Biochemist: What surface does this antibody Fv cover on its target, a bacterial GAF domain-containing protein?

Structural biologist: A patch of helices and neighboring loops, mixing small nonpolar side chains with polar and charged ones. Every structure and outcome here is computed, with no binding measured.

Biochemist: The target sequence is: MNSAFENKLNGMLYSLLSWDQLAAFWTRLDTDAAWYLYAVGEAVPTQPASSEQVKTFVREIDLLLRRDHDESYCGIVYADDVNQPTFVKIYDPNNLGVSCGSSKVAILPGWVMSQVPPVDLKPLVVPASRKRWWQSLVGAQ

The starting design, numbered sequentially along each chain, is: VH: EVKLQESGGGLVQPGGSLKLSCATSGFTFSSYNMYWVRQTPEKRLEWVAYISKGGSLTYYPDTVKGRFTISRDNAKNTLYLQMSRLKSEDTAMYYCARANIQYGMDYWGQGTTVTVSS VL: DIVLTQSPSSLSASLGDTITITCHASQNVNNLLSWYQQKPGNIPKLLIYKASSLFTGVPSRFSGSGSGTGFTLTISSLQPEDIATYYCQQEFSFPVTFGGGTKLEIK

Modelled complex:
């Protein structure tokens, strides 16, 4: 039997296809809700992040994705519910070696925002630049 | 009772600047995202700006991006719109609106009129 | 940009009638469509959010339906205070856009 986190991760998720959809999506995300912020390959959070940490993460991840996914479309952010999200899966644009829509071999997300406690996804390799980015974010708050 | 009151509108020549204010009361201002929306003389409604409750995210349509700046002072319960390089097509009634994550723009202010004419 | 096309642009109906106003979105907006009422000389007021949910204090004779690209506002048992212009609005994607409005008069 899978954890609640794994059920969400592997369940029905909807892509934010455009940057304009993503921007509008952030305005609907409740930053005061109990969000676990999980950078895959880093320590699994045991407590929800503070509202300030969630706001900072949303701002910084939006900047990072737009900078590193230099395309006219988004397509790397997925949510369980585009209106009232409780689970958000974010792929790292620098780690998209396989087409996400056509392969059963799962590329792990770079980050997950979850209202249920995450479990370790056990990635093999985490880029040093992403580790530094994450450490600067969690240390700053 | 939720209250929003805009001010700072007026008559200005093309290329001019204005700063609008929206004074709020009756709710915890710092807990709400905010919008500016305008209504043209033809009665069309147009979104103008968005700001998140902490001020960390702002968004604008292309028609005003680079000319308008939304800001907020949560200690004063006040929302602002700095408008520069105004054009005749910016002539409208300007409303502030409270953004509720669940409901959308649930409460609107009374509006302030901006007229851009030579 | 997502264009919202309202139909009709105006209509006239009798007290007690049931009327229907439509809003067509040029692209899928899921259920993130709202309806606003603006009475003559007044500010816009939220009626319906998320396509079909009534906002606080809105009479039950107002109802909304639809998802994706097609949406309907229905007003039953028309009352004199329902004289207004009605606007749909989407917030699924920036820019946030409004329909052109439907002016309702009661004859």
């Amino acid at each position: 039997m899978n954890s609640a986190f794994e059920n969400k991760l592997n369940g029905m998720l909807y892509s934010l296809l455009s940057w304009d959809q993503l921007a509008a999506f952030w305005t609907r995300l409740d930053t005061d809700a109990a969000w676990y912020l999980y950078a895959v390959g880093e320590a699994v959070p045991t407590q929800p992040a503070s509202s300030e940490q969630v706001k900072t993460f949303v701002r910084e991840i939006d900047l990072l994705l737009r900078r590193d996914h230099d395309e006219s479309y988004c397509g790397i952010v997925y949510a369980d519910d585009v209106n009232q999200p409780t689970f958000v899966k974010i792929y790292d644009p620098n780690n998209l070696g396989v087409s996400c829509g056509s392969s059963k071999v799962a590329i792990l997300p770079g980050w997950v925002m979850s209202q249920v406690p995450p479990v370790d996804l056990k990635p093999l390799v985490v880029p040093a630049s992403r580790k530094r980015w994450w450490q600067s974010l969690v240390g700053a708050q | 009772e939720v209250k929003l009151q805009e001010s700072g509108g007026g008559l200005v020549q093309p290329g001019g600047s204005l700063k609008l204010s929206c004074a709020t009361s009756g709710f915890t201002f710092s807990s709400y995202n905010m919008y500016w929306v305008r209504q043209t003389p033809e009665k069309r409604l147009e979104w103008v700006a968005y700001i998140s409750k902490g001020g960390s995210l702002t968004y604008y349509p292309d028609t005003v991006k680079g000319r308008f700046t939304i800001s907020r002072d949560n200690a004063k319960n006040t929302l602002y719109l700095q408008m520069s390089r105004l054009k005749s097509e910016d002539t409208a009634m300007y409303y502030c609106a409270r953004a509720n994550i669940q409901y959308g723009m649930d409460y609107w202010g009374q509006g302030t009129t901006v007229t851009v004419s030579s | 940009d997502i264009v919202l096309t309202q139909s009709p642009s105006s209509l006239s109906a009798s007290l007690g009638d049931t009327i229907t106003i439509t809003c067509h979105a040029s692209q899928n907006v899921n259920n993130l469509l709202s309806w606003y009422q603006q009475k003559p000389g007044n500010i816009p007021k939220l009626l319906i959010y998320k396509a079909s949910s009534l906002f606080t204090g809105v009479p039950s004779r107002f109802s909304g339906s639809g998802s994706g690209t097609g949406f309907t506002l229905t007003i039953s048992s028309l009352q004199p205070e329902d004289i207004a212009t009605y606007y749909c609005q989407q917030e699924f994607s920036f820019p946030v856009t409004f329909g052109g409005g439907t002016k309702l008069e009661i004859k």

What happens with VH I101T plus VL F94P?

Structural biologist: VH Ile101 lies against target Arg28 and Asp30. VL Phe94 touches target Asp20, Ala23, Ala24 and Thr27, and forms a backbone-to-backbone hydrogen bond with Asp20. The pair is predicted to destabilize the complex severely, leaving no reliable pose. Proline lacks an amide hydrogen and may disrupt that bond, though threonine's polarity could also matter.

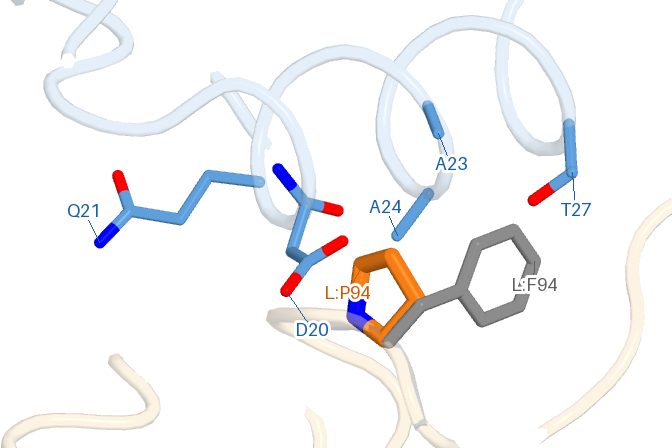
VL F94P overlaid on the earlier pose near target Asp20, Ala23, Ala24 and Thr27, with the old side chain gray, the new one orange and target residues blue. Here and below, any dashes link polar atoms that lie close in one sampled model; the text follows the consensus of the predictions, so the two can differ.

Biochemist: And VL L32N with VL S93L?

Structural biologist: Leu32 rests on target Arg28 and Asn83, and Ser93 on target Gln21. This candidate scores far below the start, and its placement is uncertain. Asparagine may be a poor substitute for leucine's nonpolar surface, or the new leucine may crowd Gln21.

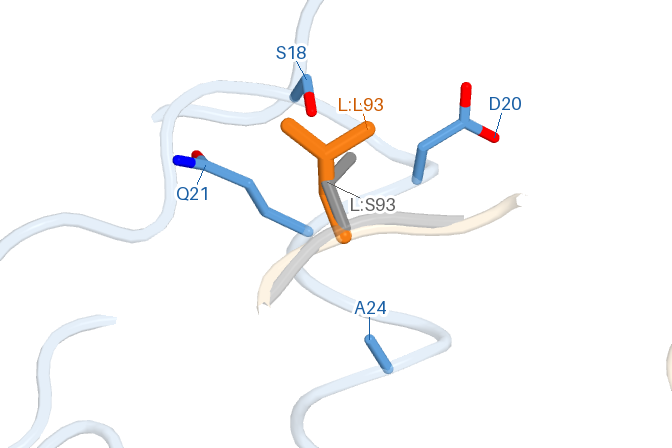
VL S93L near target Asp20, Gln21 and Ala24.

Biochemist: What about VH Y59P and VL E91Y?

Structural biologist: VH Tyr59 covers target Ala23 and Thr27, while VL Glu91 hydrogen-bonds through its backbone to target Arg28. Predicted binding is greatly reduced, with no dependable pose. Proline removes the ring and could distort the backbone, and the added tyrosine may not fit.

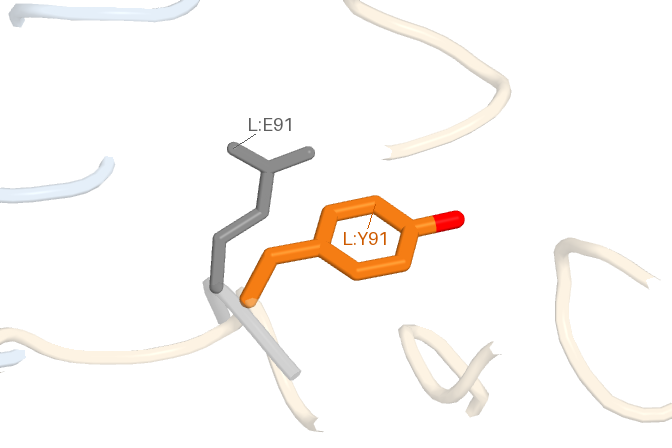
VL E91Y, with no target residue close enough to draw.

Biochemist: Suppose VH takes both K53W and Y59K?

Structural biologist: Lys53 makes a salt bridge with target Asp32, and Tyr59 is that ring over Ala23 and Thr27. The mutations are expected to hurt badly, and no convincing arrangement emerges. Giving up both a charge pair and aromatic packing is a plausible cause.

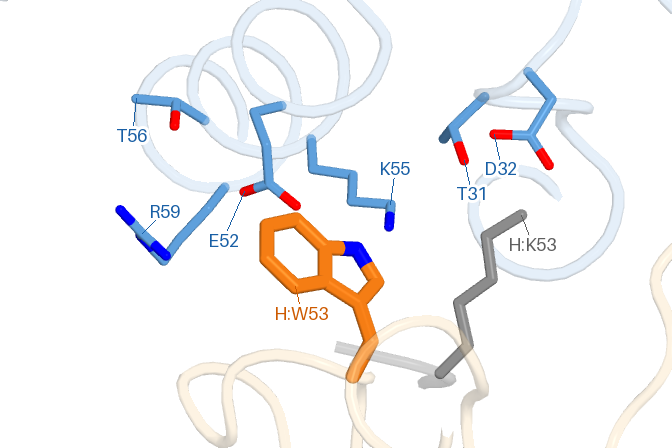
VH K53W near target Thr31, Asp32, Lys55 and Arg59.

Biochemist: How do VL L32G and S93I fare?

Structural biologist: They replace the leucine on target Arg28 and Asn83 and the serine beside Gln21. The result scores far below the start. Ile93 touches target Asp20 and Gln21, but Gly32 makes no lasting contact, and VL Lys50 loses its hydrogen bond to target Gln84. The gap left by leucine may outweigh any added packing.

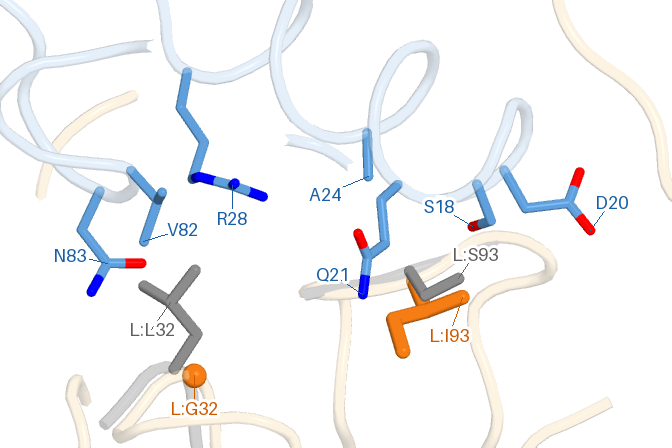
VL S93I and L32G near target Asp20, Gln21, Arg28 and Asn83.

Biochemist: What follows from VH L57G with VH Y59L?

Structural biologist: Leu57 leans on target Arg59, and Tyr59 on Ala23 and Thr27. Predicted binding is sharply reduced, without a trustworthy pose. Shrinking both side chains probably removes too much contact surface.

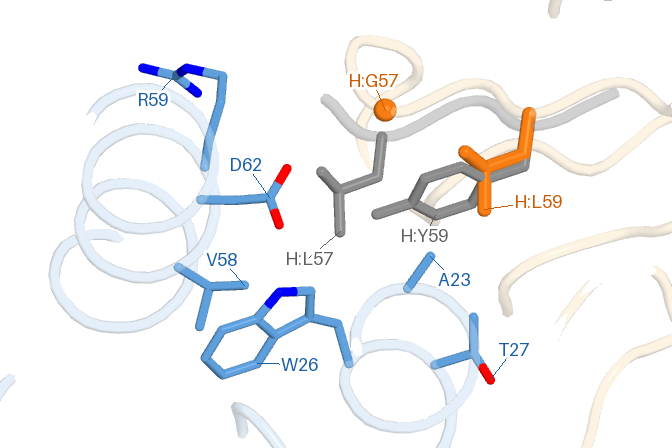
VH Y59L and L57G overlaid on the earlier pose near target Ala23, Trp26, Thr27 and Arg59.

Biochemist: And VH Y59W with VL F94H?

Structural biologist: Both original rings touch target Ala23 and Thr27, with Phe94 also on Asp20 and Ala24. This pair is predicted to stabilize the complex and becomes the best design so far. Both positions let go of Thr27, but Trp59 spans target Ala23, Asp62 and Arg66, while His94 keeps its other contacts, including the backbone bond to Asp20. Tryptophan's wider reach may help, though neither mutation is isolated.

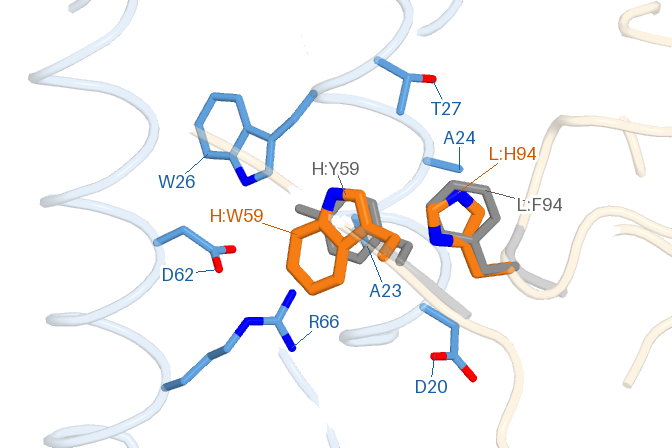
VL F94H and VH Y59W near target Asp20, Ala23, Ala24, Asp62 and Arg66.

Biochemist: From there, what do VH Y50H and VL K50L do?

Structural biologist: VH Tyr50 sits on target Thr27, and VL Lys50 hydrogen-bonds to target Gln84. The candidate scores below the best design so far. His50 stays on Thr27, while Leu50 only grazes target Asn83. VH Lys53 gains a salt bridge to target Asp30 but leaves Lys55, and VH Trp59 trades Ala23 and Asp62 for target Trp26. That rearrangement may cost more than it returns.

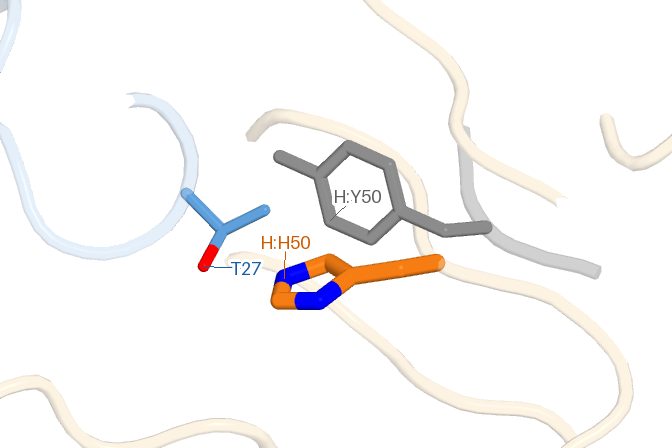
VH Y50H beside target Thr27.

Biochemist: What about VH Y50N with VL L32Q?

Structural biologist: These remove the tyrosine on target Thr27 and the leucine on Arg28 and Asn83. They are expected to hurt greatly, and the complex has no well-defined pose. Polar amides probably replace those packing surfaces poorly.

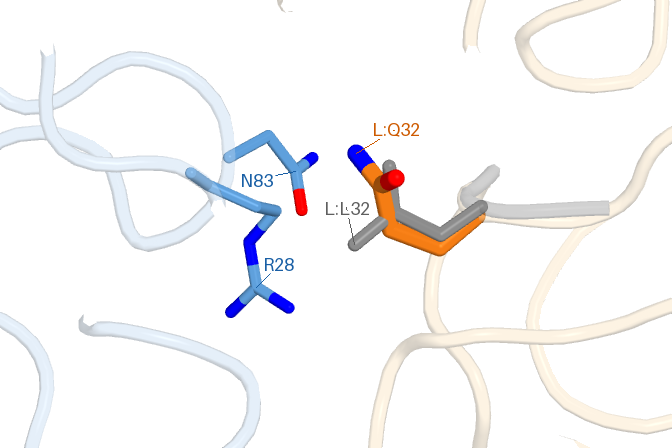
VL L32Q near target Arg28 and Asn83.

Biochemist: How about VH N33Q and VL E91D?

Structural biologist: VH Asn33 only brushes target Thr27, and VL Glu91 has its backbone bond to Arg28. Predicted binding is improved, so both mutations carry forward. Gln33 hydrogen-bonds to the Thr27 backbone, and Asp91 preserves the Arg28 bond. Glutamine's extra length may supply the gain, although aspartate could contribute. It comes despite VH Lys53 leaving target Lys55 and VL Lys50 losing its bond to Gln84.

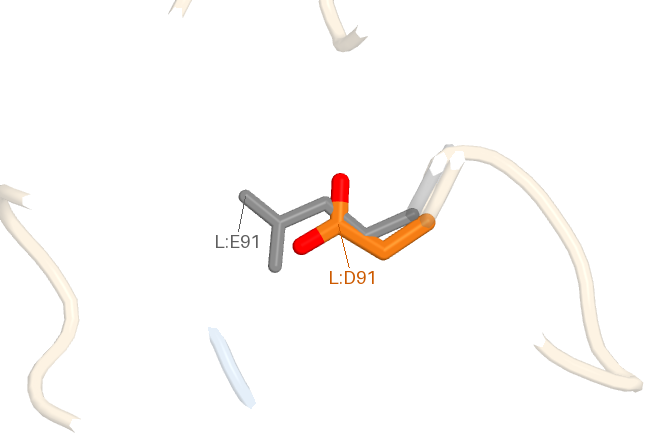
VL E91D, with no target residue within drawing range.

Biochemist: What if VH K53H joins VL N31Q?

Structural biologist: VH Lys53 pairs with target Asp32, and VL Asn31 hydrogen-bonds to target Asn83. The combination is predicted to destabilize the complex. His53 hydrogen-bonds to target Asp32 and Lys55, while Gln31 finds no steady partner. Histidine is mostly neutral, so its bonds may not make up for the salt bridge.

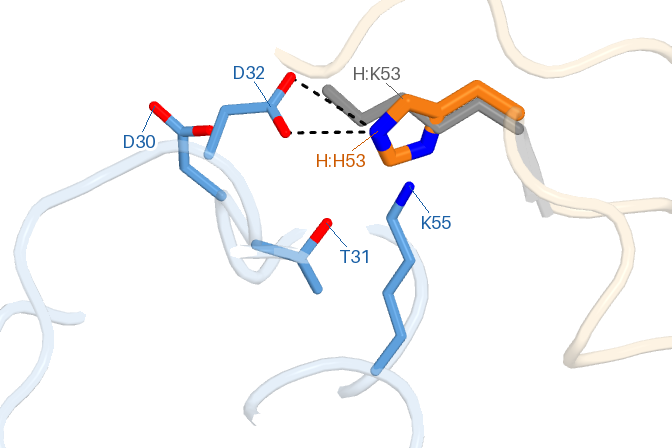
VH K53H near target Asp30, Asp32 and Lys55.

Biochemist: And VL F92Y with VL S93D?

Structural biologist: Phe92 and Ser93 both lie against target Gln21. This scores far below the best design so far, with no credible pose. Aspartate might be repelled by nearby target Asp20, or tyrosine's hydroxyl might fit poorly.

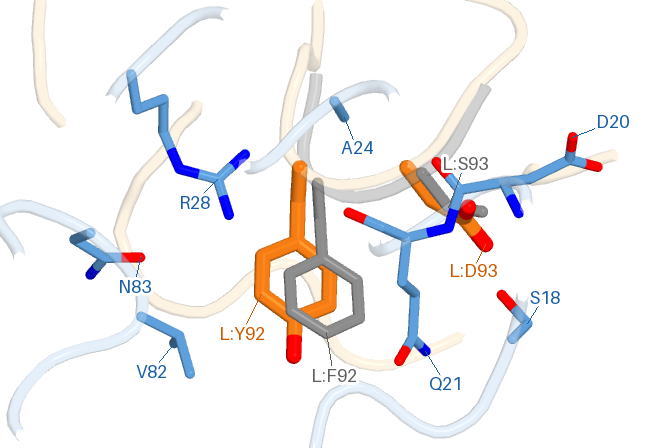
VL S93D and F92Y near target Asp20, Gln21, Arg28 and Val82.

Biochemist: What comes of VH Q33T and VH W59R?

Structural biologist: Gln33 bonds to the target's Thr27 backbone, and Trp59 covers Ala23, Asp62 and Arg66. Predicted binding is much reduced, and the placement becomes unreliable. Threonine is probably too short for that bond, and arginine would put positive charge near Arg66.

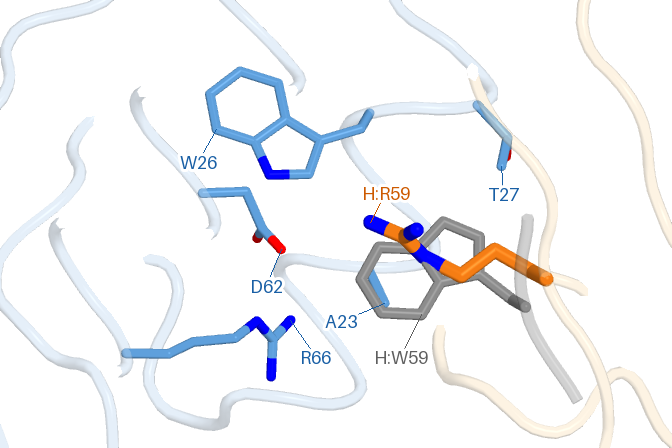
VH W59R near target Ala23, Asp62 and Arg66.

Biochemist: How does VH G54D do with VL L32W?

Structural biologist: VH Gly54 scarcely meets target Lys55, and VL Leu32 rests on Arg28 and Asn83. The pair is predicted to destabilize the complex strongly. Yet Trp32 keeps those contacts and hydrogen-bonds to Asn83, while VL Phe92 gains a backbone bond to Arg28 and contact with target Val82. Asp54, however, lands near target Glu52, so repulsion may outweigh these additions.

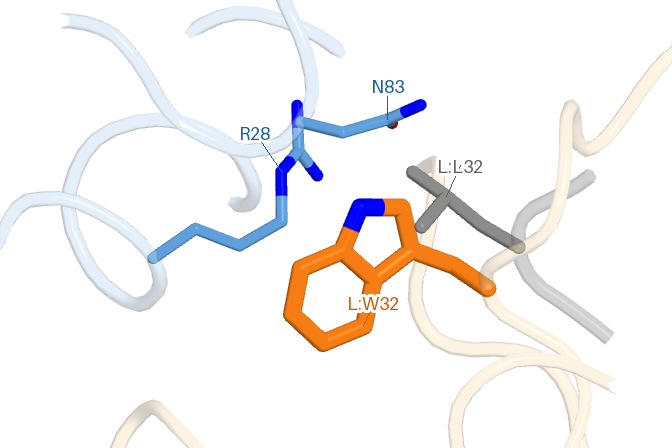
VL L32W beside target Arg28 and Asn83.

Biochemist: What about VH I101V and VL N30D?

Structural biologist: VH Ile101 touches target Arg28 and Asp30, while VL Asn30 skims Val82. Predicted binding is essentially unchanged, and neither mutation is kept. Val101 holds the same contacts, and the new aspartate only brushes target Val82 and Asn83. A slightly smaller nonpolar side chain apparently suffices at VH 101.

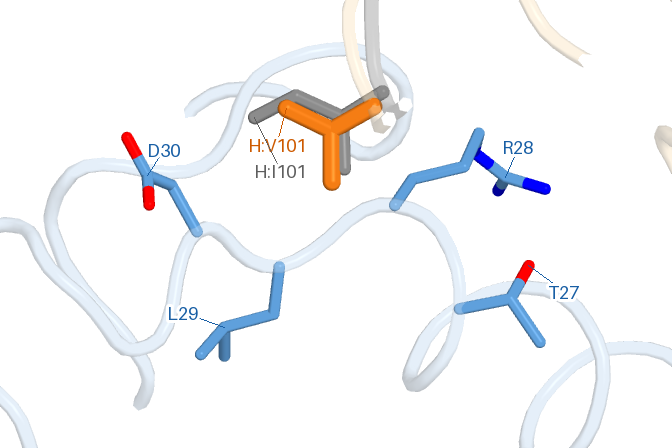
VH I101V near target Arg28 and Asp30.

Biochemist: And VH G55S with VL N31G?

Structural biologist: VH Gly55 has no persistent target contact, and VL Asn31 hydrogen-bonds to target Asn83. These mutations are expected to help, and both are kept. Neither new residue holds a steady contact, but VL Asn30 now bonds to Asn83 through both backbone and side chain. Glycine may let the loop shift into that arrangement; the contacts reveal no role for serine.

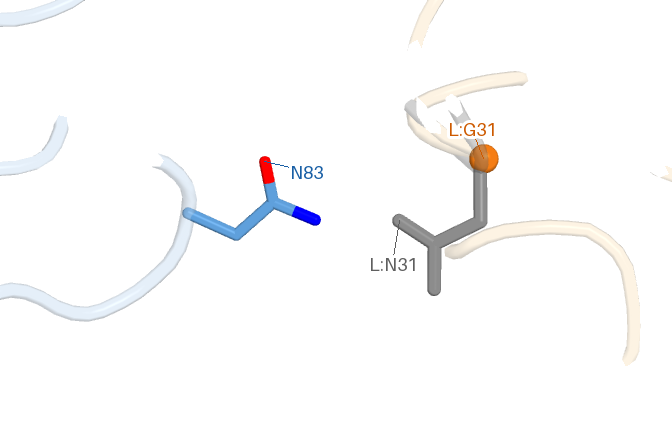
VL N31G near target Asn83.

Biochemist: Which design is best overall?

Structural biologist: That one, carrying VH N33Q, G55S and Y59W with VL N31G, E91D and F94H. It scores far above the start, with a confidently predicted interface.

Its sequence is: VH: EVKLQESGGGLVQPGGSLKLSCATSGFTFSSYQMYWVRQTPEKRLEWVAYISKGSSLTWYPDTVKGRFTISRDNAKNTLYLQMSRLKSEDTAMYYCARANIQYGMDYWGQGTTVTVSS VL: DIVLTQSPSSLSASLGDTITITCHASQNVNGLLSWYQQKPGNIPKLLIYKASSLFTGVPSRFSGSGSGTGFTLTISSLQPEDIATYYCQQDFSHPVTFGGGTKLEIK

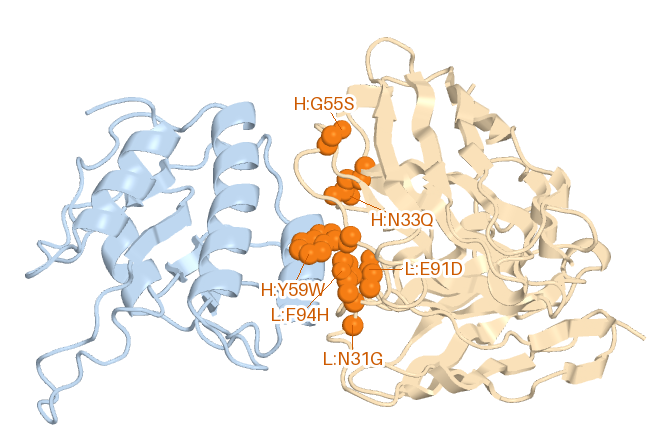
The whole final complex, with the target pale blue, the binder pale orange and side chains that differ from the start as orange spheres.

Biochemist: So what does this target want from a binder?

Structural biologist: The predictions favor a large aromatic at VH 59 across target Ala23, Asp62 and Arg66, and tyrosine at VH 50 on Thr27. They favor nonpolar packing from VH Leu57 on target Trp26 and Arg59, from isoleucine or valine at VH 101 on Arg28 and Asp30, and from VL Leu32 on Arg28 and Asn83. VL Phe92 and the small Ser93 cover target Gln21, while a ring at VL 94 covers Asp20, Ala23 and Ala24.

The favored polar links are VH Lys53 to target Asp32, VH Gln33 to the Thr27 backbone, and VL Asn30, beside a glycine, to Asn83. The backbones of VL 91 and 94 hold target Arg28 and Asp20.

Because mutations come in pairs, individual blame is uncertain. Still, the predictions favor avoiding proline at VH 59 or VL 94, glycine or polar amides in place of packing residues, and acidic side chains near target Glu52 or Asp20.